# Swapping side chains in a minibinder for an LPS-assembly lipoprotein

The target is an LPS-assembly lipoprotein from Haematobacter, of a family that helps place lipopolysaccharide in the bacterial outer membrane.

Target sequence: MWSPDRRSFLLAALVPLAGCGFAPAYGTNGRANALRGAVRVDDPTDPETYAFLARVEEVLGSPEAPRYALSYRIRTKEWGVSISRDDLTSRYQLFGEVAYSVKDLSTGKQVHSGTGSNFVGYSGLGSAVSSRAAKVDGEKRLMRQLADQVTEQLIATYGSWKA

The site lies mostly on beta strands. It includes the target's aromatic Trp79, Phe95 and Phe119, its charged Arg73, Arg75, Lys77, Arg91 and Glu97, and its small polar Thr115 and Ser117. The binder is a 91-residue protein that meets this surface with three helices.

Starting binder: DDLSELSEEERERLEEARELIPQFMEFMSDLLAERAEAEGEDAAFADAFFAQAAAEAEDEDEDEDESEAERYLRFMQRFLGQFLRSYFAQQ

Backbone model:
């Protein structure tokens, strides 16, 4: 009869619950929240890398007290596409590649790396001015797609490199 | 009628894709040649990119006797698929 009536024993057993540091970092929302404001992106060097950075910060927020540094390299290559139902080559495709790495700023060590790639199209019809504007717009769209892939990979893999 | 419209659209996409594939292969061949001549950080960039693509292909593949040429073709097919999906999503 003594064991069921030991309420001080039960109250002592409840103390460990308050000390549990079990974070909800296992779910996608938990990983996205953990990365919010935590990632510092390397400074851009041109309009394309600026567009990439801007999109990463739209998704992950501006870093206030960053834990991680995101370094990246982006390569783009353009090609003209000819379709027999069109009279001339006026369609272009931009291919973009990004290779990136994540450094833990507290240890100075790389904890993750990955890559992304995508294609976007743009039209080269019209004047030289309008064709340049279309290419600049295409480059911006490409950078946003690469940034979306990188941020998606960071969120999806964070549990494996958070440790 | 809806089935007929879908079939004609699919035929047109297949015909367009048939025209695109040789052009895509030429583009990728030029890109690979550029990466093969790369030095320093550009070579590291190319190595990282192809190493990840190769790892993804092996994760999906059970064939132990696959040749280097077969791995290369599967690698190229991943980029072709990505290109075609993007191209037709914008059309």
């Amino acid at each position: 009869m003594w064991s069921p009536d030991r309420r001080s024993f039960l109250l002592a057993a409840l103390v460990p619950l308050a000390g549990c540091g079990f974070a909800p970092a296992y779910g996608t929302n938990g990983r996205a929240n953990a990365l919010r404001g935590a990632v510092r992106v390397d400074d851009p060097t041109d309009p394309e890398t600026y567009a990439f950075l801007a999109r990463v910060e739209e998704v992950l927020g501006s870093p206030e007290a960053p834990r991680y540094a995101l370094s990246y390299r982006i390569r783009t290559k353009e090609w003209g596409v000819s379709i027999s139902r069109d009279d001339l080559t006026s369609r272009y495709q931009l291919f973009g590649e990004v290779a990136y790495s994540v450094k833990d700023l507290s240890t100075g060590k790389q904890v993750h790396s990955g890559t992304g790639s995508n294609f976007v199209g743009y039209s080269g019809l019209g004047s030289a001015v309008s064709s340049r504007a279309a290419k600049v717009d295409g480059e911006k769209r490409l950078m946003r797609q690469l940034a979306d892939q990188v941020t998606e990979q960071l969120i999806a893999t964070y549990g494996s490199w958070k440790a | 009628d809806d089935l007929s419209e879908l079939s004609e659209e699919e035929r047109e996409r297949l015909e367009e894709a048939r025209e695109l594939i040789p052009q895509f292969m030429e583009f990728m061949s030029d890109l690979l040649a550029e990466r093969a001549e790369a030095e320093g950080e550009d070579a590291a960039f190319a190595d990282a990119f192809f190493a990840q693509a190769a790892a993804e292909a092996e994760d999906e593949d059970e064939d132990e006797d696959e040749s280097e040429a077969e791995r290369y073709l599967r690698f190229m097919q991943r980029f072709l698929g990505q290109f075609l999906r993007s191209y037709f999503a914008q059309q």

All structures and effects described here are computed, and none has been checked by experiment. Each step makes one or more swaps in the working design, the best binder so far, and is compared with it.

## Step 1: F27Y+F49N

What happens when binder Phe27 in helix 1 becomes tyrosine and Phe49 in helix 2 becomes asparagine?

Prediction: The pair ranks lower and is dropped. Phe27 lies against the target's Lys77, Trp79, Phe95 and Phe119, whereas Tyr27 keeps only Trp79. Asn49 touches and hydrogen-bonds to target Thr115 but gives up Glu97 and Ser117, and binder Asp42 loses its salt bridge to target Arg75. The added hydroxyl at 27 may suit the aromatic patch poorly, though the two swaps cannot be judged separately.

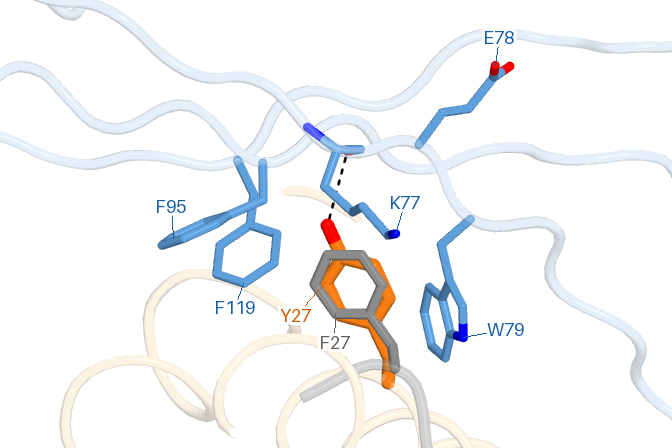
F27Y near target Lys77, Glu78, Trp79, Phe95 and Phe119, with the old side chain in gray, the new one in orange and target residues in blue. These views use one predicted model apiece and draw its polar contacts as dashes; some don't hold up in repeat predictions, and the text doesn't count them.

## Step 2: F83L

Can leucine stand in for binder Phe83 in helix 3?

Prediction: This swap is expected to reduce affinity sharply, and Phe83 stays. Its ring rests on the target's Trp79, Gln93 and Phe119. With leucine, the binder cannot be placed on the target with confidence, so there are no new contacts to read. Leucine is hydrophobic too, which suggests that the ring's size and flat shape matter here.

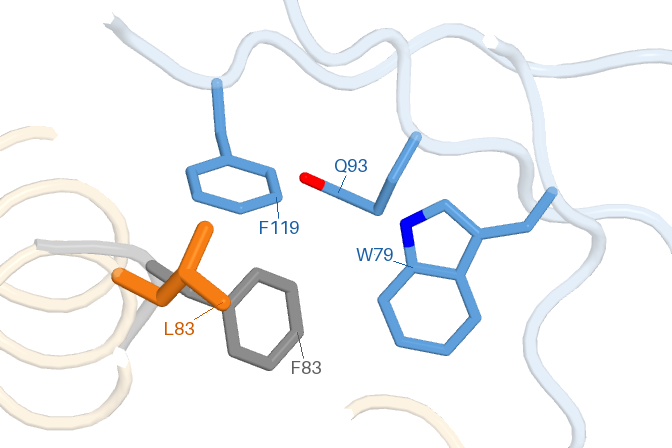
F83L laid onto the earlier design's pose, with target Trp79, Gln93 and Phe119.

## Step 3: F49T

How does threonine fare in place of binder Phe49?

Prediction: It ranks higher, and F49T enters the working design. Thr49 retains contact with target Glu97 and Thr115 while letting go of Ser117. A small side chain with a hydroxyl and a methyl plausibly suits these polar neighbors better than a large nonpolar ring. Asn49 is also small and polar, but it misses Glu97 and comes with a second swap, so it makes an uncertain comparison.

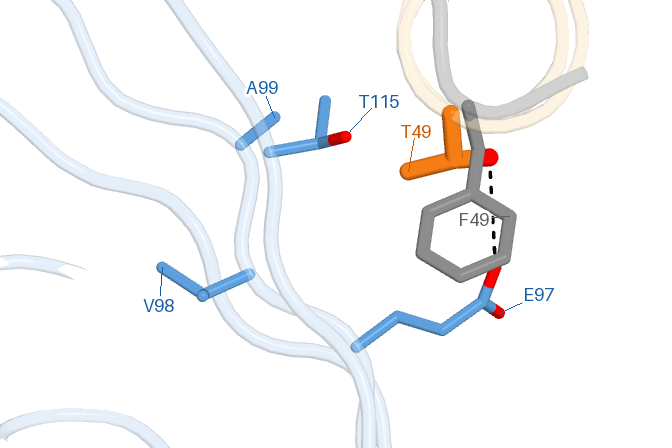
F49T with target Glu97, Val98, Ala99 and Thr115.

## Step 4: A48E

What does a negative charge do at binder position 48 in helix 2?

Prediction: The ranking is about the same, so Ala48 remains. Alanine only grazes the target's Ala99 and Thr115. Glutamate settles against Ala99 and forms a salt bridge with target Arg73. An exposed ion pair may barely repay the cost of shedding water, so a new contact need not bring a gain.

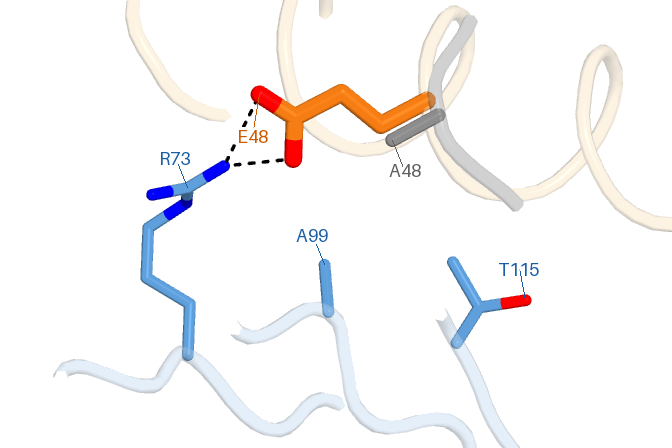
A48E with target Arg73, Ala99 and Thr115.

## Step 5: E41D

What follows from shortening binder Glu41 in helix 2 to aspartate?

Prediction: Expected affinity hardly moves, and the swap is not kept. Glu41 makes a salt bridge with target Arg73, while the shorter Asp41 only brushes Arg73 and Arg75. As in step 4, pairing with Arg73 seems to count for little.

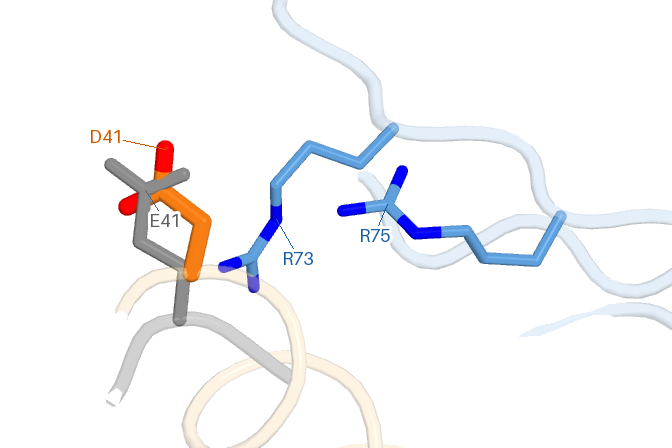
E41D with target Arg73 and Arg75.

## Step 6: E34F+Q91M

How does the binder respond to phenylalanine at 34 in helix 1 and methionine at its last residue, 91?

Prediction: This variant ranks far lower and is discarded. Glu34's salt bridge to target Lys77 gives way to a ring lying against Arg75, Thr76, Lys77 and Phe95. Met91 leans on target Arg91, which Gln91 scarcely reaches.

The binder also shifts on the target. Its Glu12 and Asp30 find target Arg85 and Trp79, respectively, but its Phe24 leaves target Phe119 and its Phe27 leaves target Lys77. The new contacts may come at the expense of the original fit, although neither swap can be singled out.

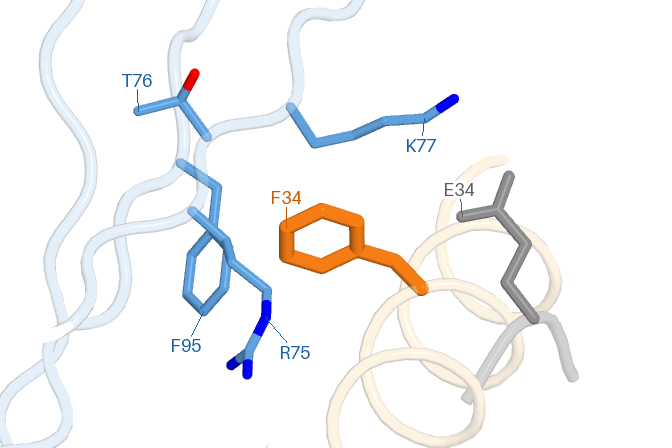
E34F with target Arg75, Thr76, Lys77 and Phe95.

## Step 7: F79L+Y87W

What comes of changing binder Phe79 to leucine and Tyr87 to tryptophan, both in helix 3?

Prediction: Together they are expected to enhance affinity, and both join Thr49 in the working design. Phe79 contacts target Phe95, while Leu79 reaches Phe119 as well. Tyr87 hydrogen-bonds to target Arg91, whereas the larger Trp87 spreads over Val81, Ile83, Arg91 and Gln93.

Elsewhere, binder Phe45 gains target Val98, binder Leu20 loses target Val81 and Ile83, and binder Glu16 loses its salt bridge to target Arg91. Broader nonpolar packing by helix 3 probably outweighs these losses, but the credit belongs to the pair.

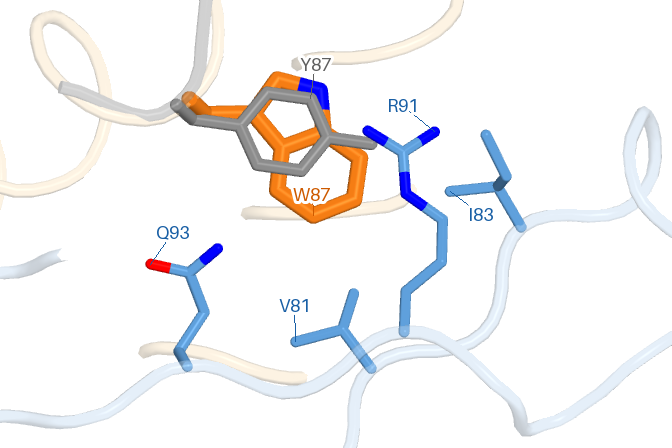
Y87W with target Val81, Ile83, Arg91 and Gln93.

## Step 8: D1S

Does it matter if the binder begins with serine instead of aspartate?

Prediction: The variant ranks level with the working design, which keeps Asp1. Neither residue makes lasting contact with the target from this terminal loop, so the lost charge probably goes unfelt.

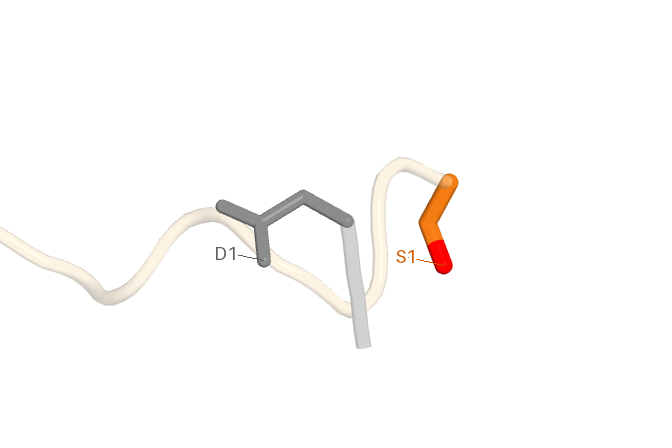
D1S, with no target residue near enough to draw.

## Step 9: D1S+R85Q

What if D1S is combined with glutamine in place of binder Arg85 in helix 3?

Prediction: No real change in affinity is expected, and neither swap is adopted. Both positions lack steady target contacts before and after. Binder Phe45 slips off target Val98 without evident cost.

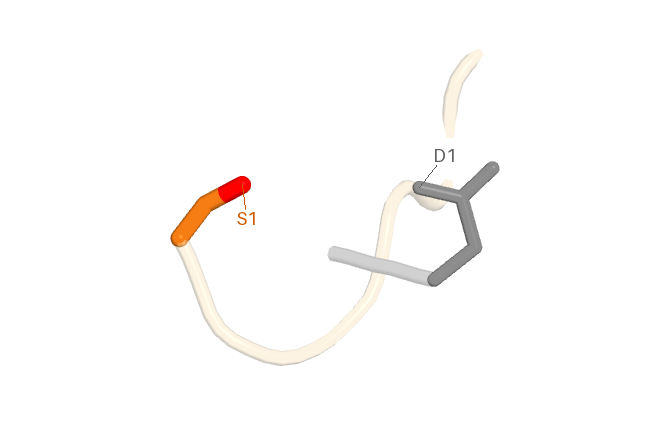
D1S, with no target residue within drawing range.

## Step 10: A48L

How does leucine compare with alanine at binder position 48?

Prediction: Leucine ranks lower, so Ala48 is retained. Alanine just skims target Thr115, and Leu48 presses on target Ala99. Glu48 also reaches Ala99, without penalty, so size alone is an unlikely cause. A branched nonpolar group may suit this partly polar edge less well, but the contacts do not settle it.

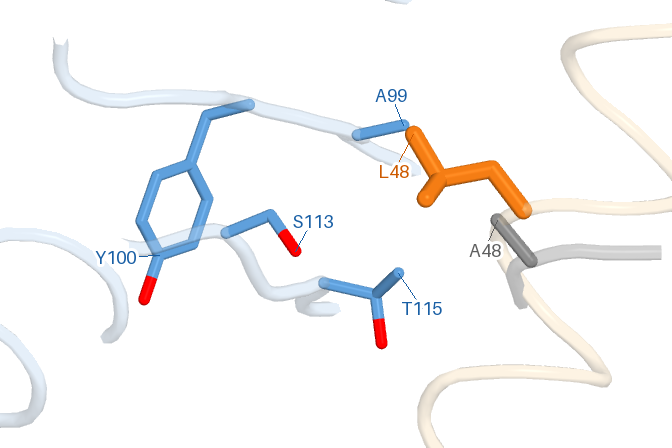
A48L with target Ala99, Tyr100, Ser113 and Thr115.

## Step 11: Q52N+L79M

What is the effect of asparagine at binder position 52 in helix 2 together with methionine at 79?

Prediction: The combination is expected to reduce affinity and is set aside. Asn52 touches target Thr115, as Gln52 does. Met79 holds on to target Phe95 but trades Phe119 for Ser117. That exchange of an aromatic partner for a polar one is a possible cause, though this step cannot separate the swaps.

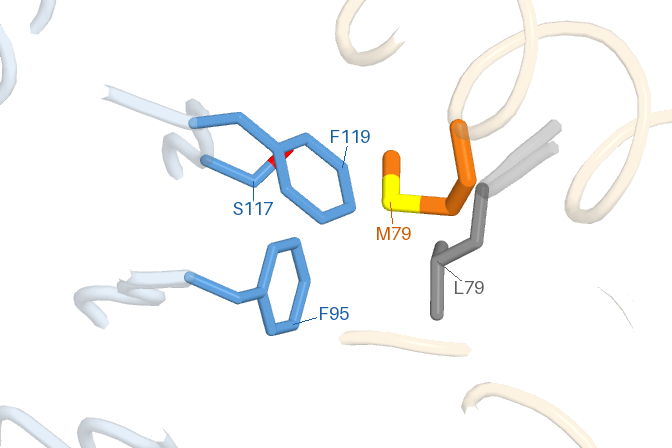
L79M with target Phe95, Ser117 and Phe119.

## Step 12: Q52N

What does Q52N do on its own?

Prediction: Its rank is essentially unchanged, and Gln52 stays. The contact with target Thr115 persists, while binder Leu20 gains target Ile83 and binder Phe45 loses target Val98. This points to L79M as the likely source of the drop in step 11.

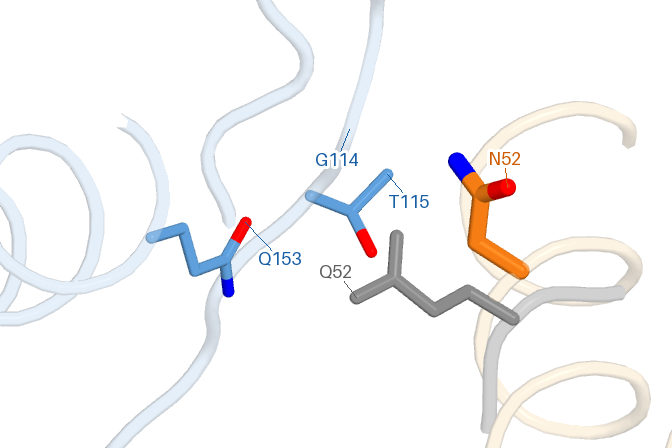
Q52N with target Gly114, Thr115 and Gln153.

## Step 13: Q52A

And if binder Gln52 is trimmed to alanine?

Prediction: Expected affinity stays about where it is, and the swap is passed over. Even alanine reaches target Thr115, so the glutamine's amide appears dispensable.

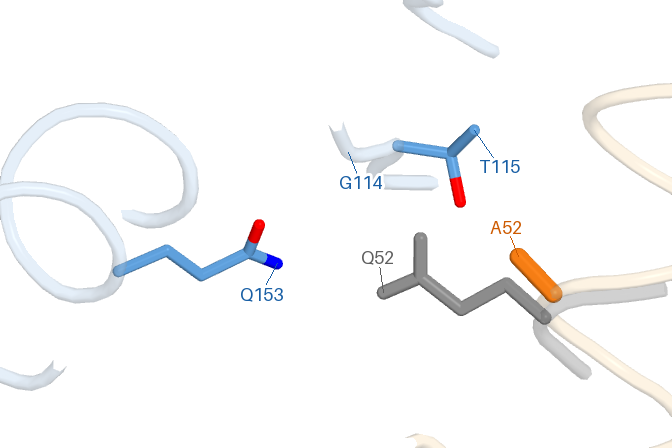
Q52A with target Gly114, Thr115 and Gln153.

## Step 14: R78L

What happens when binder Arg78 in helix 3 becomes leucine?

Prediction: The two designs rank alike, so Arg78 is left in place. Either side chain only grazes target Ser117, probably too lightly for its chemistry to matter. Binder Leu20 picks up target Ile83 with no apparent benefit.

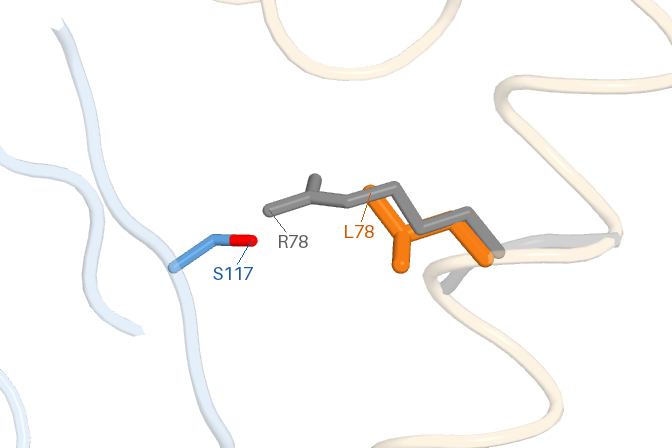
R78L with target Ser117.

## Step 15: L79M+R85Q

How does methionine at binder position 79 fare alongside glutamine at 85?

Prediction: This pair ranks lower and is not carried forward. Met79 touches only target Phe95, losing leucine's contact with Phe119. Binder position 85 still has no steady partner, and R85Q is part of a neutral pair in step 9, so suspicion again falls on methionine.

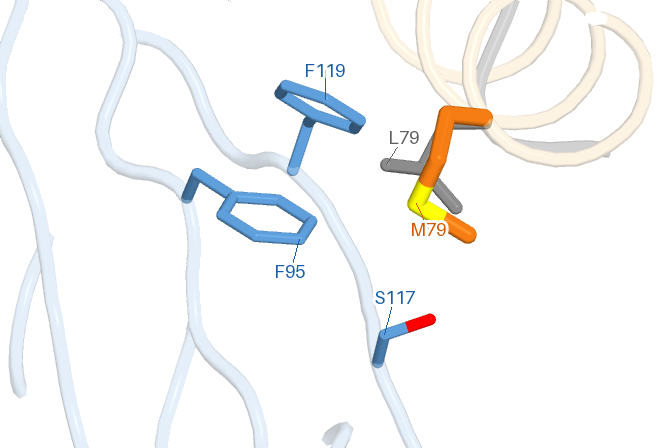
L79M beside target Phe95, Ser117 and Phe119.

## Step 16: Q82M

Can methionine take the place of binder Gln82 in helix 3?

Prediction: A large reduction in affinity is expected, and Gln82 is kept. Glutamine hydrogen-bonds to both the backbone and side chain of target Ser117, and lies against Ser117 and Phe119. Methionine is similar in length but retains only the packing against Ser117. The amide probably anchors helix 3 to this strand in a way a thioether cannot.

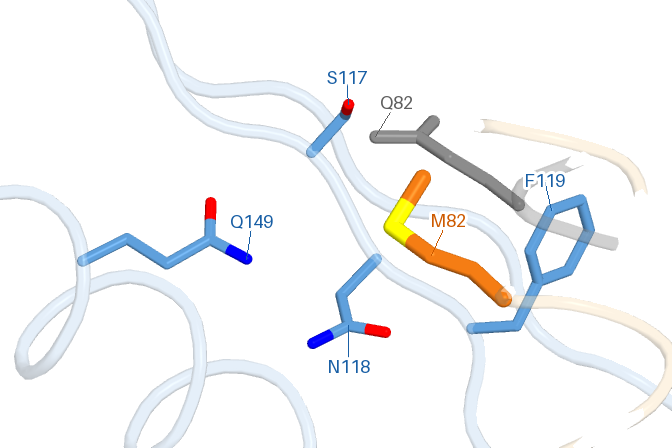
Q82M with target Ser117, Asn118, Phe119 and Gln149.

## Step 17: S4D+Q52N

What results from aspartate at binder position 4, in the opening loop, combined with Q52N?

Prediction: The ranking holds roughly steady, and the working design is unchanged. Position 4 has no consistent target contact with either residue. Here Asn52 loses its hold on target Thr115, and binder Phe45 leaves target Val98, suggesting that both contacts are minor.

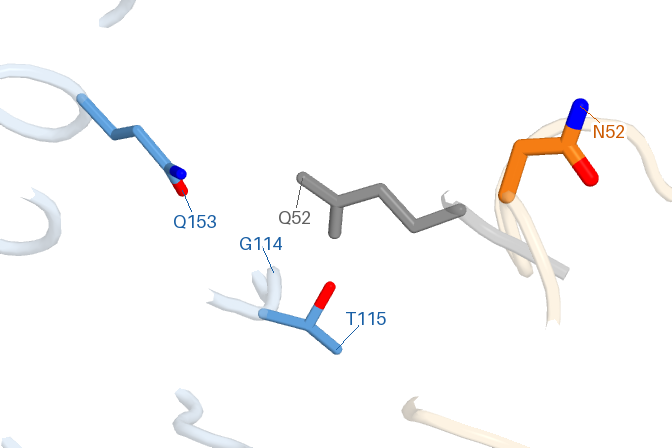
Q52N near target Gly114, Thr115 and Gln153.

## Step 18: D1S+L79M

What happens when L79M is paired with serine at the binder's first position?

Prediction: The variant ranks lower, and both swaps are dropped. Ser1 makes no steady contact, while Met79 touches target Phe95 and Ser117 but misses Phe119. Because D1S alone is neutral, methionine is the likely cause. Every Met79 variant loses Phe119, suggesting that leucine's branched shape spans the two rings better.

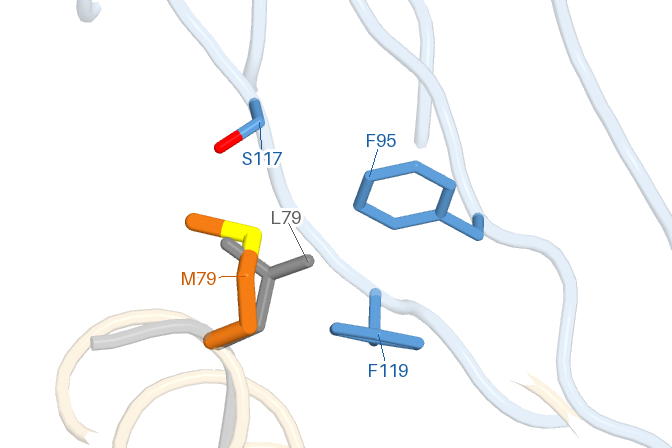
L79M shown with target Phe95, Ser117 and Phe119.

## The final design: F49T+F79L+Y87W

The best design is the one reached in step 7. It ranks higher than the starting binder, and its interface is predicted with confidence.

Final binder: DDLSELSEEERERLEEARELIPQFMEFMSDLLAERAEAEGEDAAFADATFAQAAAEAEDEDEDEDESEAERYLRFMQRLLGQFLRSWFAQQ

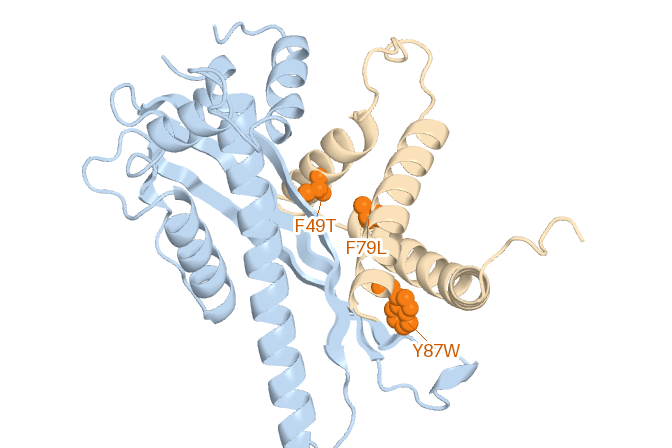
The whole final complex, with the target in pale blue, the binder in pale orange and the side chains that differ from the start as orange spheres.

## What this target wants from a binder

The predictions favor close nonpolar packing on the target's Trp79, Phe95 and Phe119. Binder Phe83 appears crucial, and Phe27 covers the same patch from helix 1, supported by Phe24 and Leu31. Leucine at 79 and tryptophan at 87 are favored as a pair, the first spanning target Phe95 and Phe119 and the second covering target Val81, Ile83, Arg91 and Gln93.

Beside this patch, the models prefer polar side chains. Binder Gln82 supplies an amide for target Ser117, and the small Thr49 hydrogen-bonds to target Glu97 in the final model. Binder Glu16, Glu34 and Arg35 pair with target Arg85, Lys77 and Glu97, respectively, and binder Phe45 lies across the strands nearby, though none of these is tested alone. Binder positions 1, 4, 41, 52, 78 and 85 seem tolerant of the swaps tried.

The predictions argue against leucine at binder position 83 or 48, methionine at 82 or 79, and the pairs F27Y+F49N and E34F+Q91M. They favor keeping the aromatic packing and the hydrogen bonds to target Ser117 over adding contacts at the rim.